# Minibinder mutations against a Streptomyces DUF3152 protein

A loop histidine, lying against the binder's β-sheet, marks this site on the DUF3152 domain-containing protein from Streptomyces. The binder is a 68-residue miniprotein, and each step mutates the incumbent, the best design so far. All structures and outcomes are computational, so a prediction rather than an assay decides each verdict.

Target sequence: MPASGPGTFTVARAGVTKSGKGEPYRVEVEDGIGVDPDRAAEDIAAILADPRGWSHGGERSFRQVTDKSAGLVVKIGTAATTDRLCGAYGLKTRGEVNCRGGEQVMVNLKRWQLGSPQFDGPVAEYRALIINHEVGHWLGRGHETCPGKGRPAPAMMQQIDGLKGCVANAWPYDAKGRYLGGPKVP

Starting binder: MIFLRKGRIDVLIIDGTVDVYSDEGEFLVEFFLDGDESDEEIVEQAVEVLRLNFRNSPRRAFVERLLQ

Predicted structure:
């Protein structure tokens, strides 16, 4: 996978509709990095539509857009582009981590393709954690911490900093629609 | 956990990560430390990150009021 790229992005268009309700978001992928923007957008849409995600069985919906109406922009880019874009917001990513700056989530290509060494689970679950965590912030939620040993780590927990006895988990809700939460931080 | 306060913001340091909240508990921004920053440098960085992240936001005036 490339460590740097041109810094130009292609806006994903698969799944975009002209009508409907839902919280507007946009997906962009840096050109030439071996990630198809439409495939990435399909994966993100599936995470957002999952009943365990913030849609919560249809109580909330998300709408992919291509314009400035997006309240959240998910960008996937190389480590070097991530460092540069995050740096414009005063954030240091050191070629290794994601950042959130303004209304943008900058996802490091390493994390998208490989997951995180600190997250015990498949890459697809790590991608779901990224999206659910950042969308949770977009919906106004702050951080949470582990509610107890052996319990699911909240999606709003910074799980890559350690699970504190919890089991890794990407989802804000369980299969029965119960919120998988923990003590707020602060 | 280290807790610092500036004006009406709370600056929390947990495992090399800084989370910044309003005094009413709203999450505002997050950033990572190099590990050699003083408390004063961390607070200065928190102010800078806030201003950069909200510079084009309709909430810019609200954030500036928090910083006094």

## Step 1: T17S

Binder T17, in strand 3, grazes target Q158 and D161. Modeling suggests that, upon T17S, the binder gains affinity for the target. Serine makes the same faint contacts, so they do not explain the gain. T17S is carried forward.

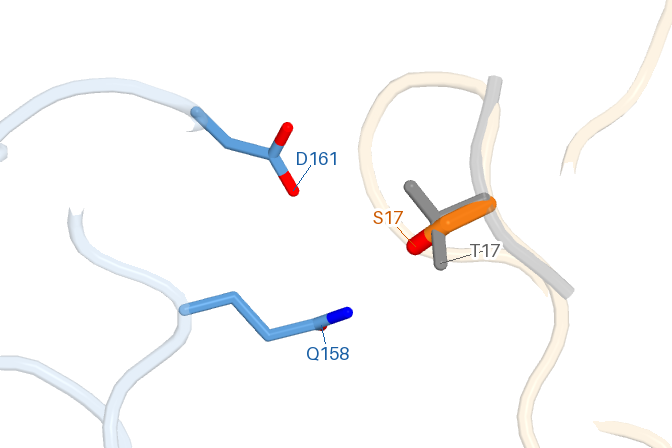
T17S near target Q158 and D161, with the old side chain gray, the new one orange and target residues blue. These views use one predicted model apiece and draw its polar contacts as dashes; the text goes by what most predictions agree on, which may be fewer bonds.

## Step 2: L12A, F27I, E30Q

Binder L12 rests against target V185 and P186, F27 covers target H137, G142 and H143, and E30 hydrogen-bonds to target Q158. Bearing these substitutions, the binder is predicted to bind far less strongly. The model cannot place it reliably. Shrinking two hydrophobic side chains may remove needed surface, but no mutation is isolated. The incumbent stays.

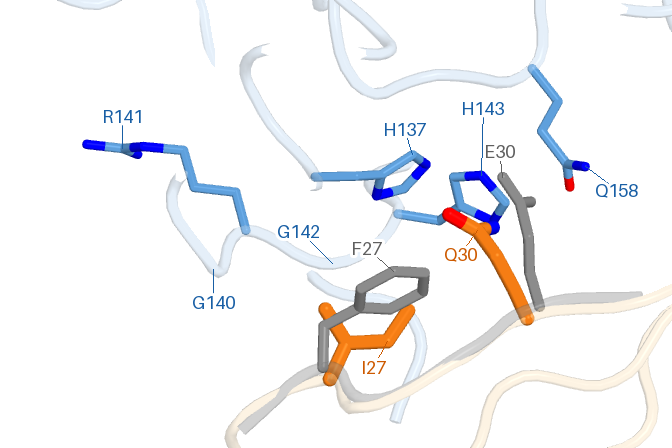
F27I and E30Q with target H137, G142, H143 and Q158.

## Step 3: F3E, L12V, Y21I

Binder F3 brushes target P186, and L12 meets target V185 and P186. Binder Y21 lies against those two and target G142, and hydrogen-bonds to the backbone of target H143 and V185. Think of this trio as a predicted upgrade to binding.

E3 and V12 make only glancing contact, while I21 keeps target P186. Elsewhere, binder M1 reaches target P186, S17 hydrogen-bonds to target Q158, and E30 settles against target H143. Smaller side chains may let the sheet seat better, though the credit cannot be divided. All three are kept.

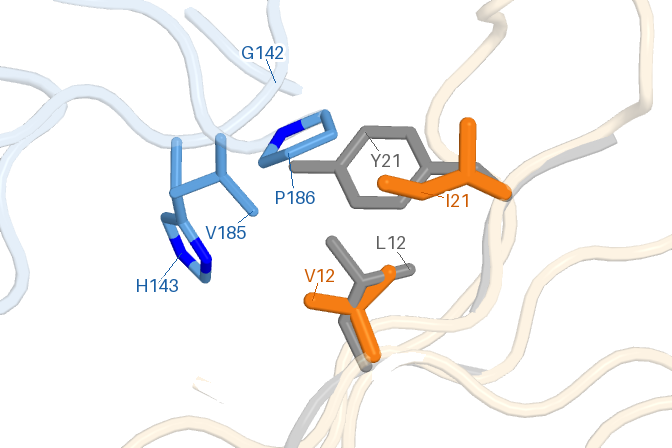
Y21I and L12V with target G142, H143, V185 and P186.

## Step 4: F27Y

Binder F27 sits in a loop against target H137, G142 and H143. In the model, the F27Y variant seems to bind less strongly than the incumbent. Tyrosine keeps target H137 and G142 but loses H143, suggesting that the added hydroxyl shifts the ring. F27 stays.

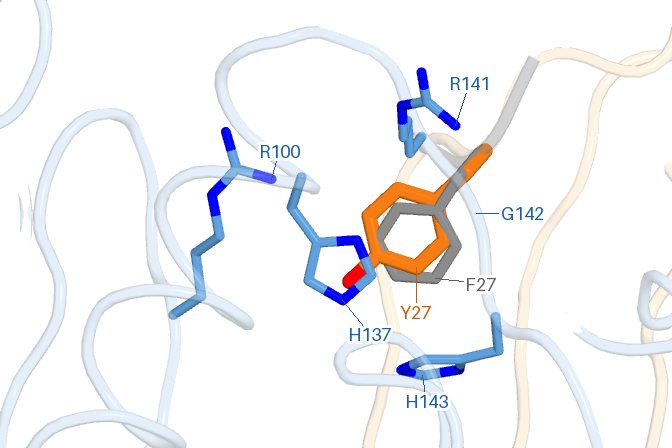
F27Y with target H137, G142 and H143.

## Step 5: D19P, E30D, D34V

Binder D19 hydrogen-bonds to target H143, E30 touches that histidine and bonds to target Q158, and D34 forms salt bridges with target K92 and R94. This form of the binder is expected to grip far less tightly. No dependable binding mode emerges. Proline can disrupt a strand, aspartate shortens the reach, and valine removes a charge, so any could contribute. None is kept.

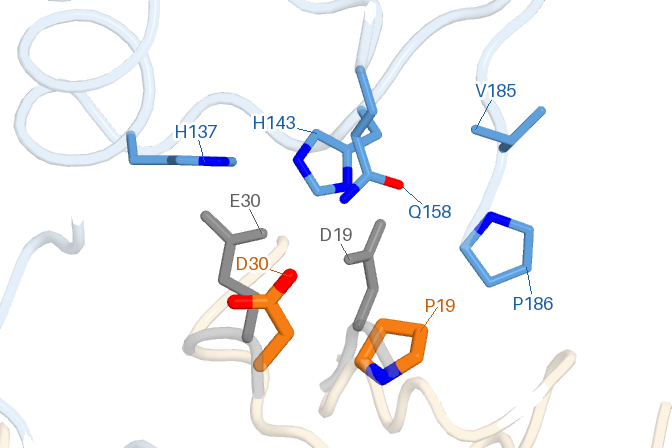
E30D and D19P with target H137, H143 and Q158.

## Step 6: M1Y, D19T, N53H

Binder M1 touches target P186, and D19 bonds to target H143. On the binder's helix, N53 meets target Y89 and G101 and hydrogen-bonds to the backbone of Y89 and G102. Modeling suggests that, with these mutations, the binder loses much of its affinity.

Y1 finds no lasting partner, and T19 touches target H143 without the hydrogen bond. H53 lies along target R100 to G102, keeping the G102 bond but leaving Y89. The missing H143 bond is a plausible cost, though it is not tested alone. The incumbent stands.

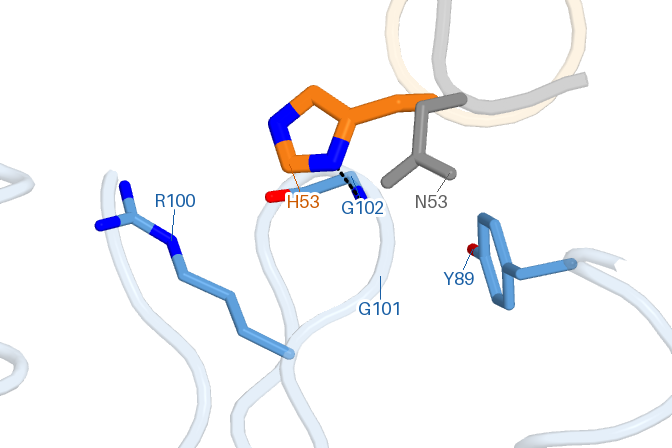
N53H with target Y89, R100, G101 and G102.

## Step 7: V18A, N53Q, N56D

Binder V18 and N56 have no persistent target contact, while N53 engages target Y89, G101 and G102. Bearing these substitutions, the binder is computed to bind more strongly.

A18 and D56 also lack steady partners. Q53 gives up target Y89 but keeps G101 and the G102 backbone bond. Elsewhere, binder E37 gains a salt bridge with target K92, F32 reaches target T93, and D15 meets target D161. The benefit may therefore come from a shift in seating, with no single mutation shown to cause it. All three join the incumbent.

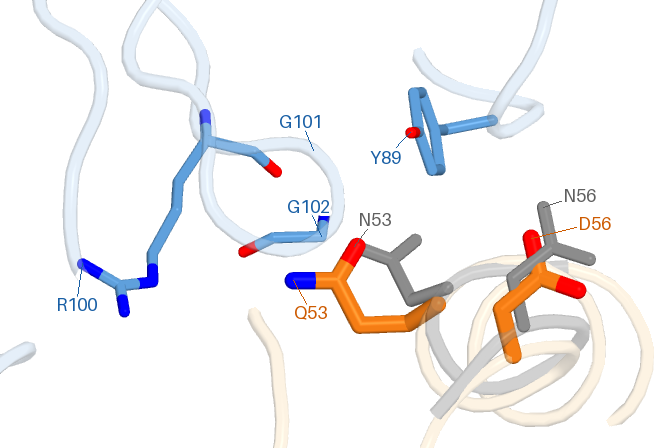
N53Q and N56D with target Y89, G101 and G102.

## Step 8: V12I, F27Y, F32I

Binder V12 touches target V185, F27 covers target H137, G142 and H143, and F32, in strand 4, lies against target T93 and V97. Think of this set as a large predicted downgrade to binding.

I12 keeps its partner, Y27 again loses target H143, and I32 moves to target K92 and R94. Displacing both aromatic contacts probably outweighs new hydrogen bonds from binder E30 to the two target histidines. The set is dropped.

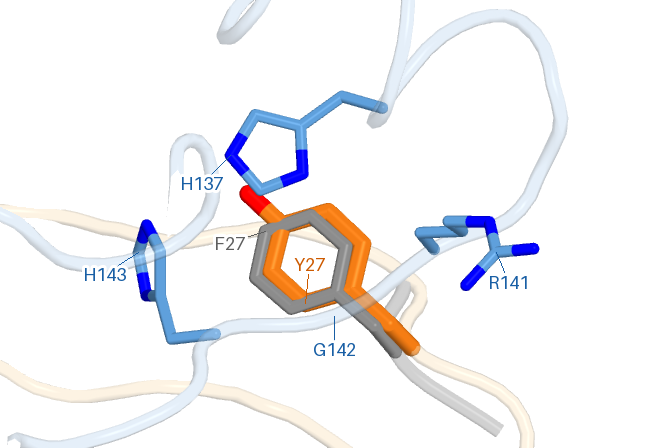
F27Y with target H137, R141, G142 and H143.

## Step 9: D15N, F27Y, Q53E

Binder D15 forms a salt bridge with target K164 but sits near the like-charged target D161. F27 meets target H137, G142 and H143, and Q53 meets target G101 and G102. This variant seems, in the model, to bind about as strongly as the incumbent.

N15 trades its charge interactions for a hydrogen bond to target Q158. Y27 still misses target H143 but bonds to H137. E53 keeps the G102 bond and adds a salt bridge with target R100. These gains may offset the cost of F27Y. The incumbent is unchanged.

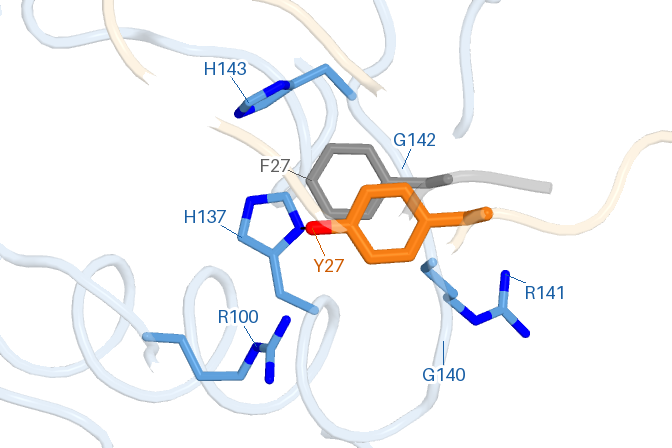
F27Y with target H137, G140, R141, G142 and H143.

## Step 10: E3R, D15E, S17I

Binder E3 skims target P186, D15 pairs with target K164, and S17 hydrogen-bonds to target Q158. The mutated binder is predicted to grip far less tightly. Its position on the target becomes uncertain. Isoleucine cannot make serine's side-chain bond and may crowd this polar patch, but the other mutations could also matter. All are discarded.

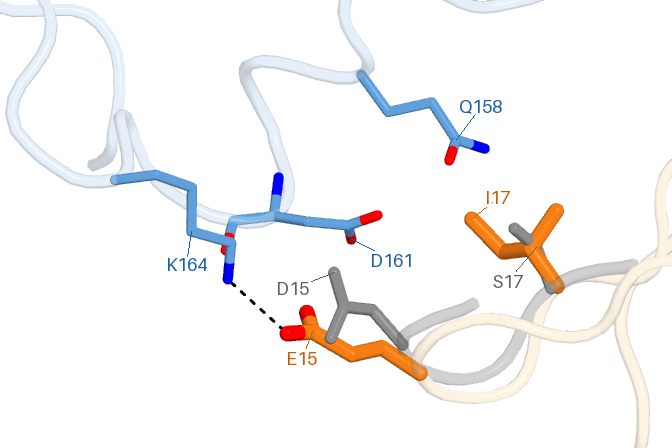
D15E and S17I with target Q158, D161 and K164.

## Step 11: F32L, V49L, R55Y

Binder F32 contacts target T93 and V97, V49 sits against target G90 and L91, and R55 grazes target A88 and Y89. Modeling suggests a large loss of affinity upon these mutations.

L32 shifts to target K92 and R94, L49 keeps valine's partners, and Y55 holds no steady contact. Binder I21 also leaves target V185 and P186, hinting that the whole sheet sits differently. The incumbent remains.

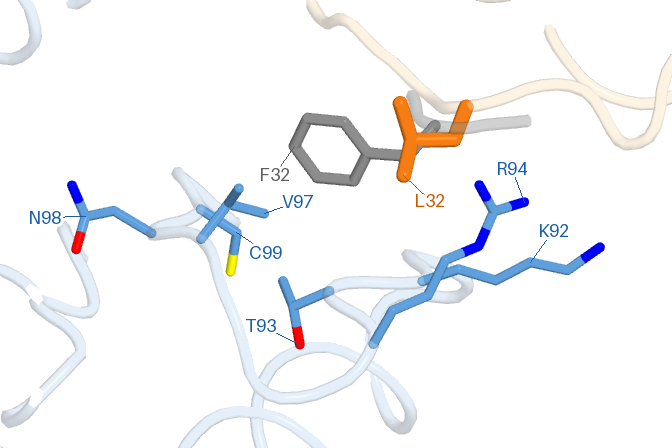
F32L with target K92, T93, R94 and V97.

## Step 12: S17P, F32E, Q53R

Binder S17 bonds to target Q158, F32 rests on target T93 and V97, and Q53 bonds to the backbone of target G102. Bearing these substitutions, the binder is expected to bind far less strongly. The prediction settles on no trustworthy arrangement. A proline in a strand, a charge beside target V97 and an arginine near target R100 are all plausible liabilities. None is adopted.

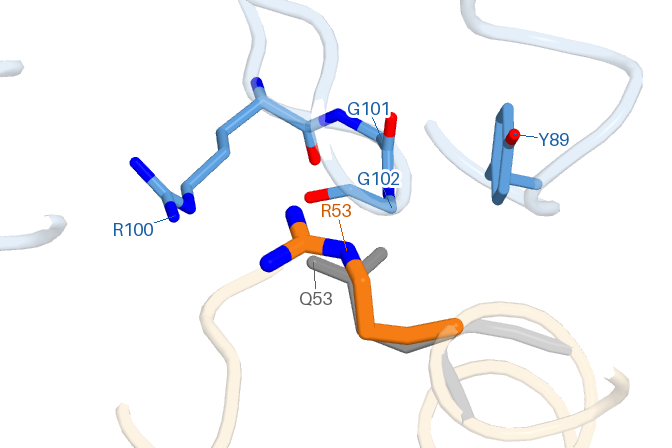
Q53R, with the variant laid onto the earlier design's pose, beside target R100, G101 and G102.

## Step 13: S17T, Q53E, R55K

Binder S17 bonds to target Q158, Q53 meets target G101 and G102, and R55 lightly touches target A88 and Y89. Think of this combination as a steep downgrade in predicted binding. The model finds no convincing placement. S17T reverses the first step's gain, but both T17 and E53 appear in earlier well-placed designs, so the size of the drop is unexplained. The incumbent is retained.

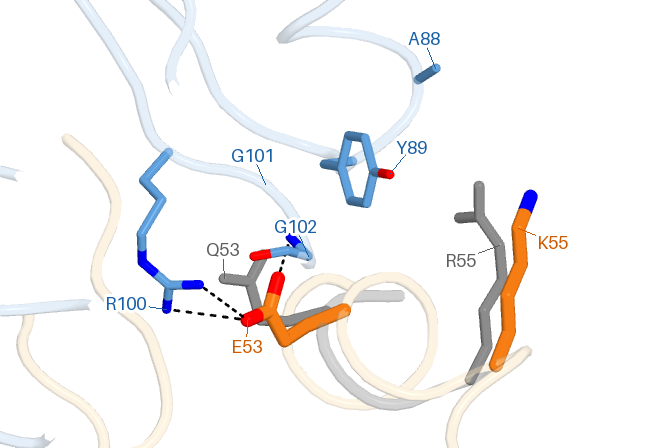
Q53E and R55K with target A88, Y89, R100 and G102.

## Step 14: F32L

The ring of binder F32 spans target T93 and V97. By prediction, the F32L variant binds less strongly than the incumbent. Leucine leaves both and touches target R94, suggesting that an aliphatic side chain cannot fill the ring's place. The loss is smaller than in step 11, so V49L or R55Y probably adds harm there. F32 stays.

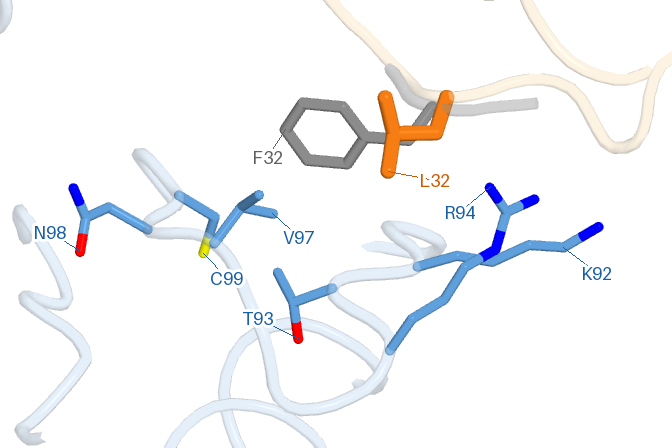
F32L with target T93, R94 and V97.

## Step 15: E3A, F27M, D34E

Binder E3 brushes target P186, F27 covers target H137, G142 and H143, and D34 pairs with target K92 and R94. This form of the binder is modeled to grip far less tightly.

A3 has no stable contact, E34 preserves both salt bridges, and M27 retains only target H137. Binder I21 also loses target V185 and P186. Removing the flat ring is a likely contributor, though not isolated. The mutations are not kept.

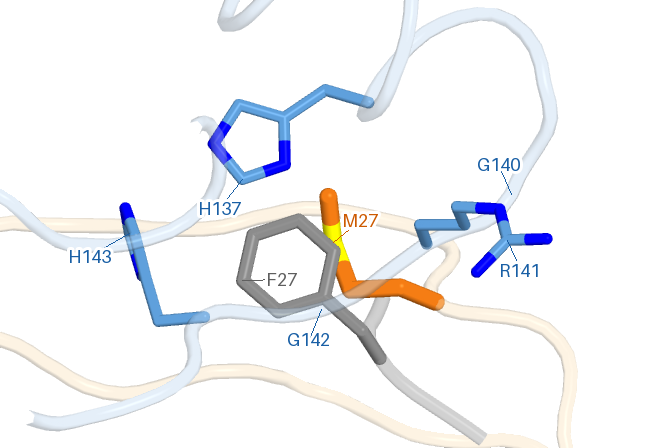
F27M with target H137, G142 and H143.

## The final design

The best design is the one from step 7, carrying F3E, L12V, T17S, V18A, Y21I, N53Q and N56D. Its predicted binding is far better than the start's, and its interface is modeled with confidence.

Final binder: MIELRKGRIDVVIIDGSADVISDEGEFLVEFFLDGDESDEEIVEQAVEVLRLQFRDSPRRAFVERLLQ

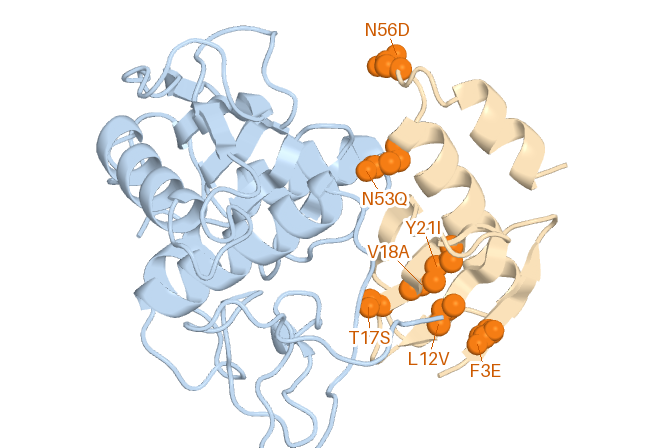
The final complex, with the target pale blue, the binder pale orange and side chains that differ from the start as orange spheres.

## What this target wants

The predictions favor phenylalanine at binder position 27, against target H137, G142 and H143, and at 32, against target T93 and V97. Serine is preferred to threonine at 17, near target Q158. These three preferences rest on single mutations.

The remaining advice comes from grouped mutations and modeled contacts. Binder D19 and E30 supply hydrogen bonds to target H143 and Q158, while acidic residues at 15, 34 and 37 meet target K164, K92 and R94. Aliphatic side chains at binder 12, 14 and 21 suit target V185 and P186. On the helix, V49 and L52 cover target Y89 to L91, and Q53 bonds to the target G102 backbone.

The predictions argue against replacing either phenylalanine with an aliphatic residue, or using tyrosine at 27 without compensation. Prolines in strand 3 and the loss of D19 appear only in much weaker predicted binders, so these also warrant caution.